# A nanobody against a gammaproteobacterial thioesterase

The target is a thioesterase from Gammaproteobacteria.

Target sequence: MSSASQGISPKVEQATLLFESPVLPEWIDYNGHMNDACYVIAFSQAVDGFMSLIDLNEAFREQHSVSIYTLQSMVSYLQEVSEGQNIAIKGQLLESDAKKLRLFLTMYHADTHDKLATMETLLLHMDMKIHKATPFLPHTLSLVEAIQAAHNKLETPSNAGKPISLKRI

Starting nanobody, numbered sequentially along its chain: QVQLVETGGGLVQAGGSLRLSCATSGFTSRVQNTGWYRQAPGKERELVASILPFDVIVYADSVKGRFTISRDNAKNTISLEMNSLKPDDTAVYYCNIILVGPVTTSNWGQGTQVTVSS

The two are predicted to dock like this:
Amino acid sequence: MSSASQGISPKVEQATLLFESPVLPEWIDYNGHMNDACYVIAFSQAVDGFMSLIDLNEAFREQHSVSIYTLQSMVSYLQEVSEGQNIAIKGQLLESDAKKLRLFLTMYHADTHDKLATMETLLLHMDMKIHKATPFLPHTLSLVEAIQAAHNKLETPSNAGKPISLKRI
Amino acid sequence: QVQLVETGGGLVQAGGSLRLSCATSGFTSRVQNTGWYRQAPGKERELVASILPFDVIVYADSVKGRFTISRDNAKNTISLEMNSLKPDDTAVYYCNIILVGPVTTSNWGQGTQVTVSS
Repeated sequence: MSSASQGISPKVEQATLLFESPVLPEWIDYNGHMNDACYVIAFSQAVDGFMSLIDLNEAFREQHSVSIYTLQSMVSYLQEVSEGQNIAIKGQLLESDAKKLRLFLTMYHADTHDKLATMETLLLHMDMKIHKATPFLPHTLSLVEAIQAAHNKLETPSNAGKPISLKRI
Repeated sequence: QVQLVETGGGLVQAGGSLRLSCATSGFTSRVQNTGWYRQAPGKERELVASILPFDVIVYADSVKGRFTISRDNAKNTISLEMNSLKPDDTAVYYCNIILVGPVTTSNWGQGTQVTVSS
């Protein structure tokens, strides 16, 4: 897979960069490659990046007694990566409503632009005082709607919404 | 060290204009969001305007049509042009940037006072 040579200029400028880091020594398994659990750690940090994008970071959540719960996630592992190589995660908001976000995250090798992994995740906004789903506050919802409108211009990732199967993916 | 320095605040009569500027420095990480927030006495800090990575700009309803946010990447500055100011716009205005990295960070300036007299 070649992101640069496919003749398709990815809309990198419209997909949101949410995370970047070198692969850390503590992420490496005995084979010298990034452990599968550590991909999820990186994706979790990218989700926090998305929360910052919509003005719903940790400080805001503590102040307003709200939280973001993960309802479902699916991770696809496409390519291994070694210590010291640079990775980046970009996010696309696939759908949203007053209380939920479905976010599609793609991890790239920052230098080659090869896709390393993807995570599709369904997130729920929670009122922590009563432990129930609650609509986003108006300003957060305005940011979500603005991002949704921008991301609607992007093509849907080919593996979004696909079940785990032995069939071709 | 990340530094954000706001300038341009002051006292202005209702109907007047001010231009706020925020000089940013001390980082190599990519900027995800830039924004202006404000906090009036006894109230929570609220978003005034934000520039998202897609050239999408979001304004609070209370300032739409009167305020304009802009960014000059060559100068590393974020500006807020405030026109038709009202006494309700009186607040401390804070510049904010969100930096991408292994951990996303939210970085704030010290704030600049805007006072709109009737």

All structures and binding effects here are predictions drawn from computed models, not measurements.

## Step 1: Q32Y

The binder's Gln32, in CDR1, hydrogen-bonds to the backbone of target Gly49 and rests against Leu53, both in a helix. Q32Y is expected to lower affinity sharply. No reliable complex emerges, perhaps because the rigid aromatic ring is too bulky for this spot.

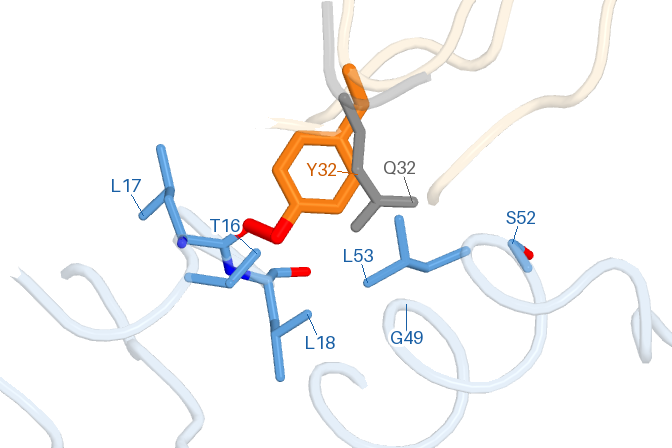
Q32Y near target Gly49 and Leu53, with the old side chain gray, the new one orange and target residues blue. Each close-up shows one of several predicted models, with close polar atoms joined by dashes; a bond that most other predictions lack is treated as absent in the text.

## Step 2: L52P/V103L

In CDR2, Leu52 lies against the target's helical Leu143 and Ile147, while Val103 in CDR3 grazes target Gln45. After L52P/V103L, the binder is predicted to bind far more loosely. Its placement becomes uncertain. Proline could shorten the hydrophobic reach and distort CDR2, but the effects of the two mutations cannot be separated.

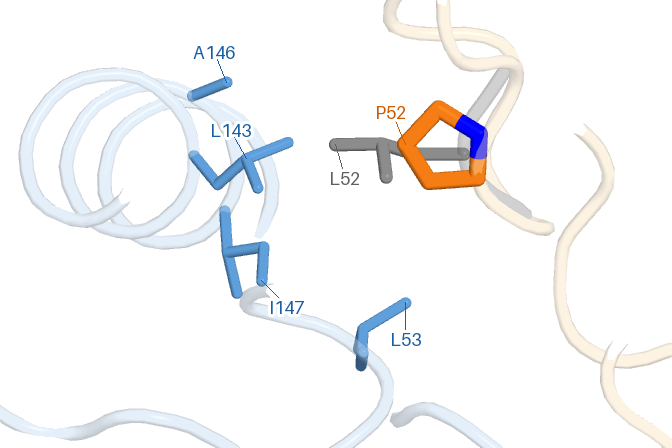
L52P beside target Leu143 and Ile147.

## Step 3: P102Y/T104W

In CDR3, Pro102 touches target Ser21 and Thr104 touches target Gly49. With P102Y/T104W in place, the binder is expected to bind much worse. The model finds no convincing arrangement, and either large ring might crowd the loop.

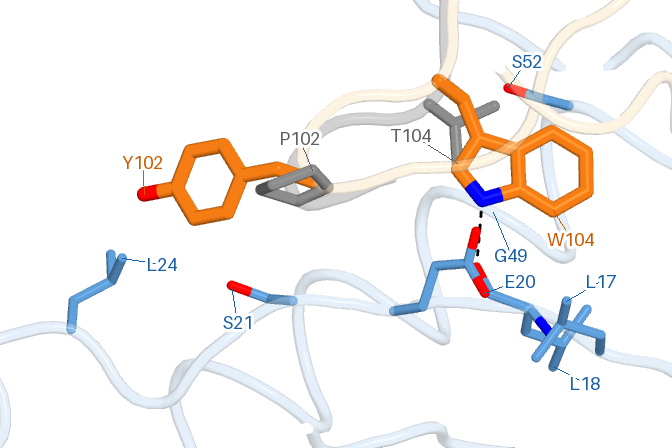
P102Y/T104W near target Ser21 and Gly49.

## Step 4: R30N/Q32K

CDR1's Arg30 leans on target Leu17 and forms a salt bridge with Glu20, while Gln32 meets target Gly49 and Leu53. R30N/Q32K is predicted to impair binding severely. No dependable bound structure remains. Asparagine cannot keep the salt bridge, and lysine brings charge near a hydrophobic side chain, so either may contribute.

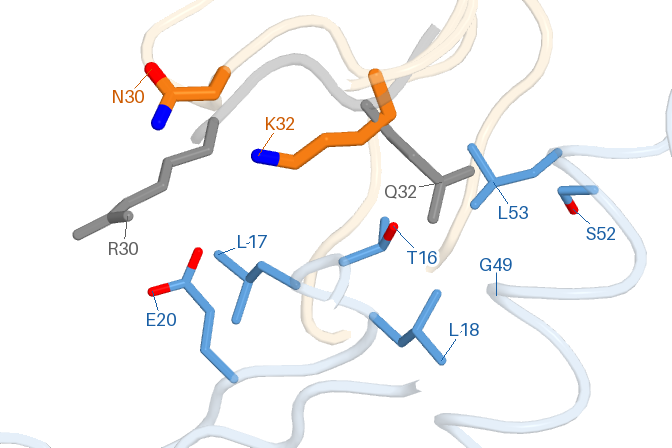
R30N/Q32K near target Leu17, Glu20, Gly49 and Leu53.

## Step 5: F54D/I57L

In CDR2, Phe54 contacts target Gln14, and Ile57 has no lasting partner. Here F54D/I57L raises predicted binding, and the pair enters the running best. Asp54 touches target Val12, Leu57 stays out of contact, and binder Asn33 loses a hydrogen bond to the backbone of target Leu53. These contacts do not explain the gain, and neither mutation can be credited alone.

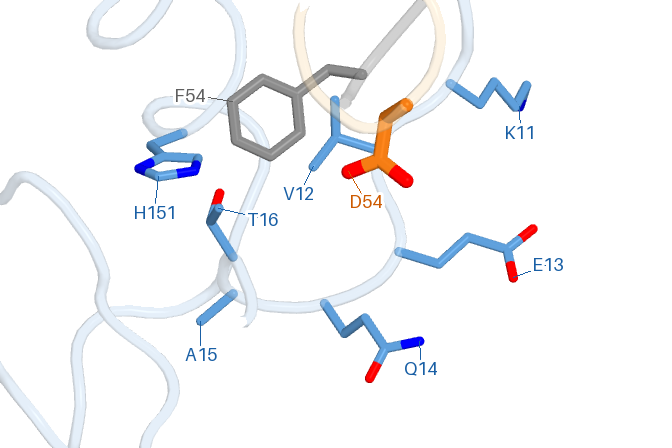
F54D near target Val12 and Gln14.

## Step 6: N33L/L52M

CDR1's Asn33 sits against target Leu53, and binder Leu52 against Leu143 and Ile147. N33L/L52M greatly weakens computed binding relative to the new running best. Both replacements keep these partners. Binder Gln32 even gains a hydrogen bond to the backbone of target Leu17, and Ile98 reaches target Ser52, so the contacts leave the loss unexplained.

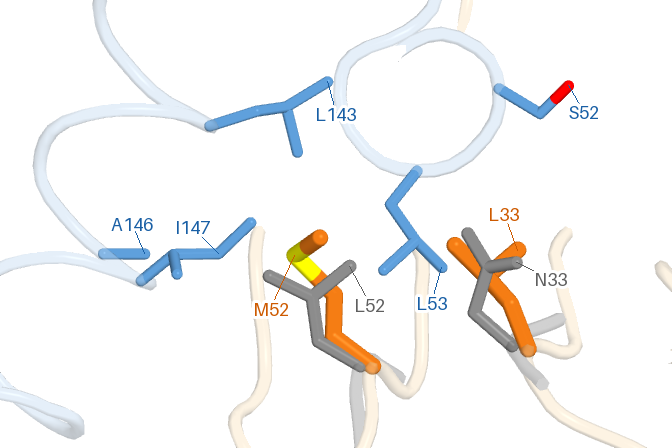
N33L/L52M with target Leu53, Leu143 and Ile147.

## Step 7: P53F

Pro53 in CDR2 nestles against target Thr16 and Leu53. P53F is expected to reduce affinity substantially. Phenylalanine keeps Thr16, leaves Leu53 and reaches the target's Ile147, Ala150 and His151. New contacts form with target Leu17 and Leu18, but hydrogen bonds vanish between binder Tyr37 and target Asp55, binder Glu44 and target His64, and binder Gly101 and target Glu20. The ring probably shifts the whole nanobody out of register.

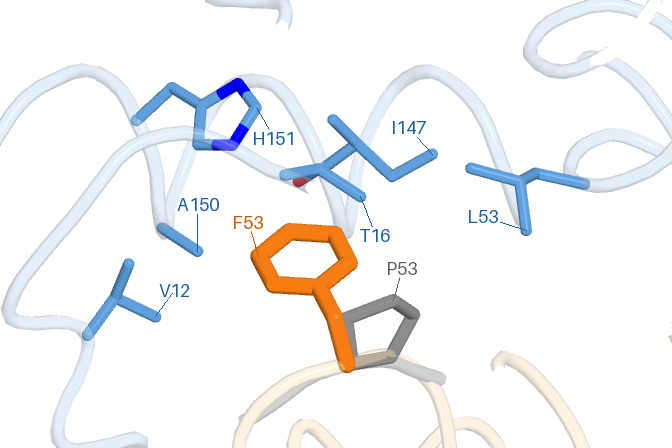
P53F among target Thr16, Leu53, Ile147, Ala150 and His151.

## Step 8: L52V/G101I

Binder Leu52 covers target Leu143 and Ile147, and Gly101 in CDR3 makes a backbone-to-backbone hydrogen bond with target Glu20. After L52V/G101I, predicted binding is much looser. The complex cannot be modelled with confidence. Valine may fall short of the helix, or branched isoleucine may strain the loop.

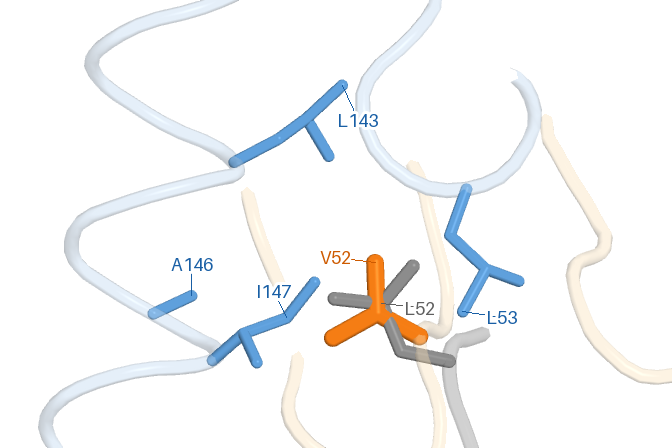
L52V beside target Leu143 and Ile147.

## Step 9: Q32L

Binder Gln32 still donates a hydrogen bond to the backbone of target Gly49 and touches Leu53. With Q32L in place, the binder is predicted to bind better, and this becomes the running best. Leucine gives up the hydrogen bond but keeps Leu53, and binder Ile98 now meets target Ser52. A nonpolar side chain of similar size apparently suits this site better than an amide.

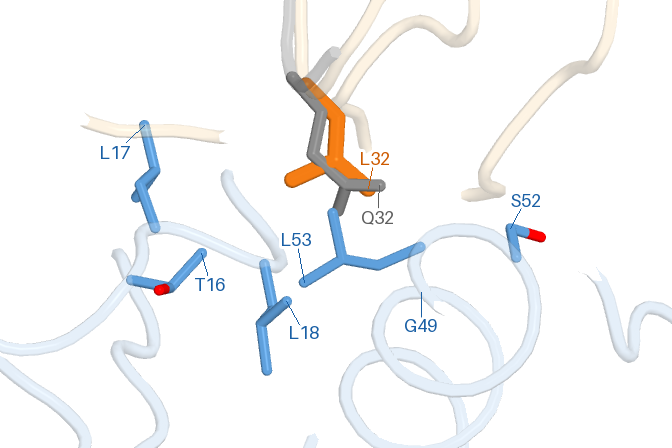
Q32L beside target Gly49, Ser52 and Leu53.

## Step 10: V56F

Val56 in CDR2 only brushes target Ala146 and Ala150. V56F is predicted to impair binding. The ring engages target Pro10, Val12 and Ala150, but binder Leu52 loses target Ile147. Added contact at the rim seems to come at the expense of more useful hydrophobic packing.

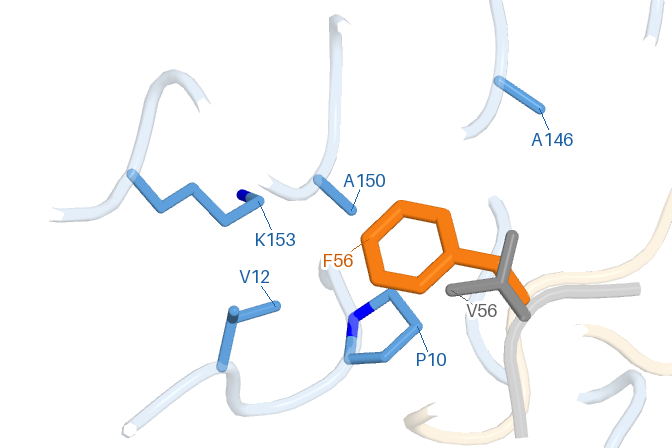
V56F near target Pro10, Val12, Ala146 and Ala150.

## Step 11: P102Y

Binder Pro102 rests on target Ser21, at the end of a strand. Here P102Y keeps predicted binding about steady, and the running best retains proline. Tyrosine spreads over target Phe19, Ser21, Leu24 and Trp27 and forms a backbone hydrogen bond with Glu20, without evident benefit. This tolerance casts suspicion on T104W in step 3, although that step used an earlier design.

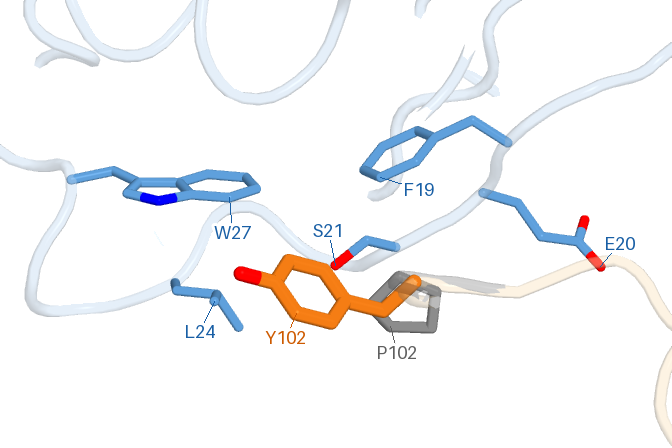
P102Y with target Phe19, Glu20, Ser21, Leu24 and Trp27.

## Step 12: L32D

Binder Leu32 lies against target Leu53. L32D drastically weakens modelled binding. No trustworthy complex results, probably because burying a carboxylate beside leucine sheds water without providing a compensating partner.

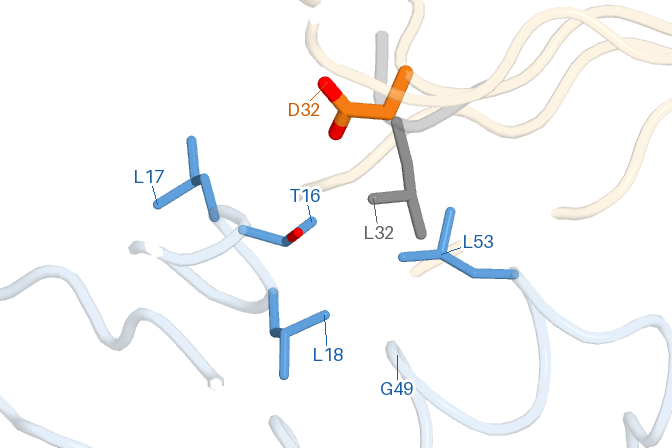
L32D near target Gly49 and Leu53.

## Step 13: V103T

Binder Val103 makes only glancing contact with target Gln45. V103T is expected to leave affinity essentially intact, and it is not carried forward. Threonine has nearly the same shape and the same faint contact, suggesting that polarity matters little here.

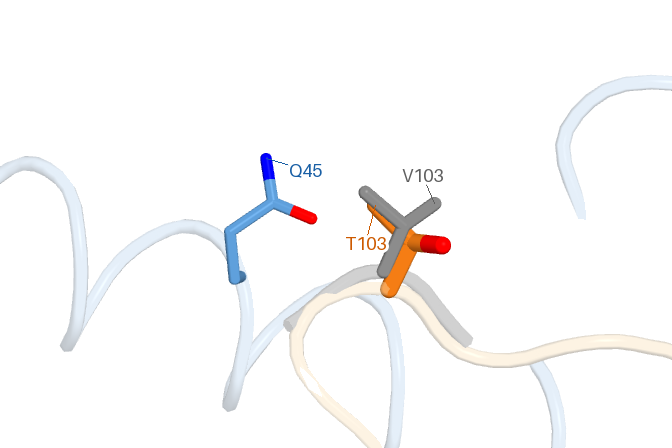
V103T beside target Gln45.

## Step 14: V100M

Val100 in CDR3 fits against the target strand at Leu17, Phe19 and Glu20. After V100M, the binder is expected to bind far less tightly. Methionine keeps these partners and adds Leu18, but binder Ile98 loses target Ser52 and binder Pro102 loses target Ser21. The longer side chain may push the surrounding loop away.

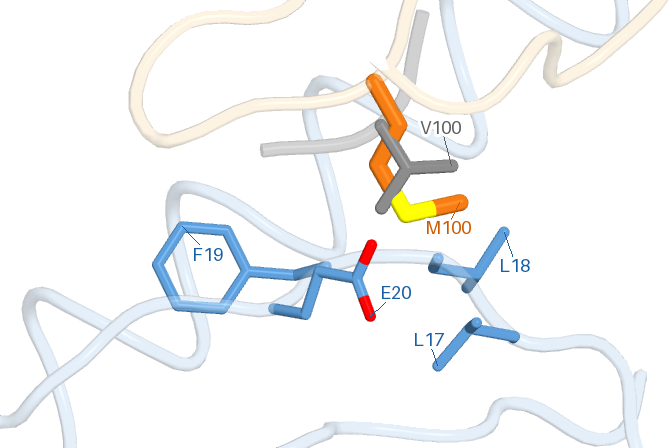
V100M along target Leu17, Leu18, Phe19 and Glu20.

## Step 15: V100L

The running best still has Val100 against target Leu17, Phe19 and Glu20. With V100L in place, the binder is predicted to bind worse. Leucine touches Leu17 and Leu18 but lets go of Phe19 and Glu20. Together with methionine, it suggests that compact, beta-branched valine fits this strand better than longer hydrophobic residues.

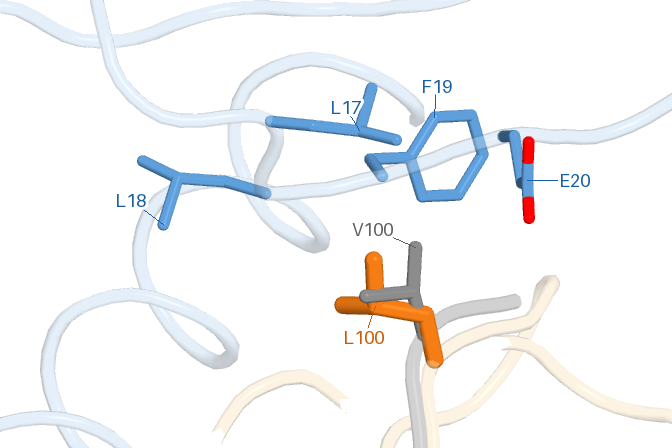
V100L along target Leu17, Leu18, Phe19 and Glu20.

## Step 16: I98N

Ile98 in CDR3 presses against target Ser52. I98N is predicted to improve binding and joins the running best. Asparagine only skims Ser52. A polar residue may be more comfortable beside a serine, but no new interaction accounts for the gain.

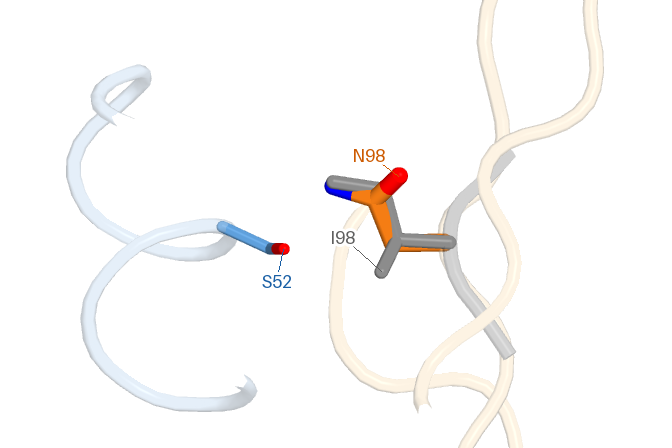
I98N beside target Ser52.

## Step 17: L32W

Binder Leu32 remains in contact with target Leu53. Here L32W lowers predicted binding steeply. The binder finds no well-defined position. As with tyrosine, a large ring probably exceeds the available room, so hydrophobicity alone seems insufficient.

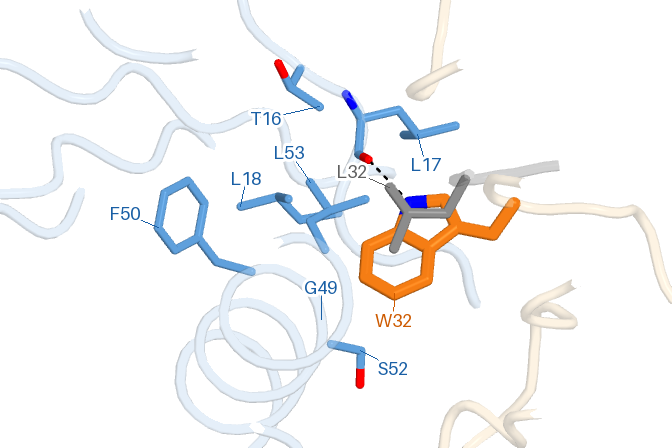
L32W near target Gly49, Phe50, Ser52 and Leu53.

## Step 18: G101M

Binder Gly101 pairs its backbone with that of target Glu20. G101M weakens computed binding. The hydrogen bond disappears, methionine makes only slight contact with target Phe19, Glu20 and Ser21, and binder Pro102 loses Ser21. Glycine probably permits a close approach or backbone shape that a side chain hinders, which would also fit step 8.

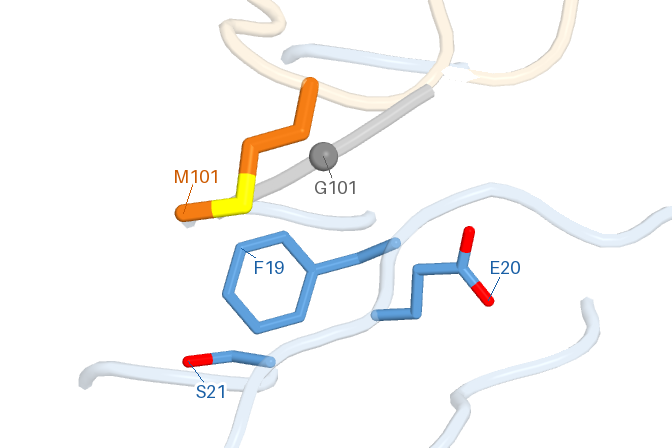
G101M near target Phe19, Glu20 and Ser21.

## The resulting design

The best design overall comes from step 16 and carries Q32L/F54D/I57L/I98N. It is predicted to bind far better than the starting nanobody, through a confidently modelled interface.

Final sequence: QVQLVETGGGLVQAGGSLRLSCATSGFTSRVLNTGWYRQAPGKERELVASILPDDVLVYADSVKGRFTISRDNAKNTISLEMNSLKPDDTAVYYCNINLVGPVTTSNWGQGTQVTVSS

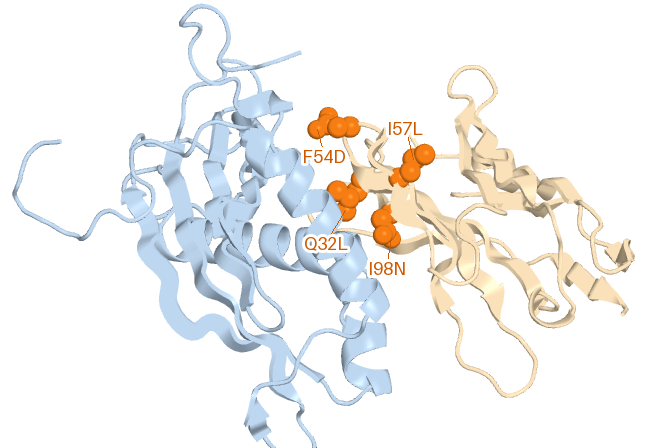
The final complex, with the target pale blue, the binder pale orange and side chains that differ from the start as orange spheres.

## What this target asks of a binder

Around target Leu53, the predictions favor modestly sized side chains: binder Leu32, Asn33 and Pro53. Position 32 does best with leucine and poorly with aromatic rings or aspartate, and phenylalanine is disfavored at 53.

Along the target strand from Leu17 to Ser21, they favor compact Val100 and a Gly101 free to pair with the backbone of Glu20. Binder Arg30 supplies a salt bridge to that glutamate, although its value is never tested alone.

Target Leu143 and Ile147 form a hydrophobic patch that binder Leu47, Leu52 and Val58 share between them. Every replacement of Leu52 fares badly, though always alongside another mutation. Framework Tyr37 and Glu44 add hydrogen bonds to target Asp55 and His64, and binder Thr104 sits against target Gly49.

Elsewhere, the predictions prefer asparagine to isoleucine at binder position 98, favor Asp54 and Leu57 as a pair, and tolerate tyrosine at 102 and threonine at 103. The main thing to avoid is bulk added merely to touch more of the target: at positions 53, 56 and 100, it gains new contacts while displacing established ones, and predicted binding falls.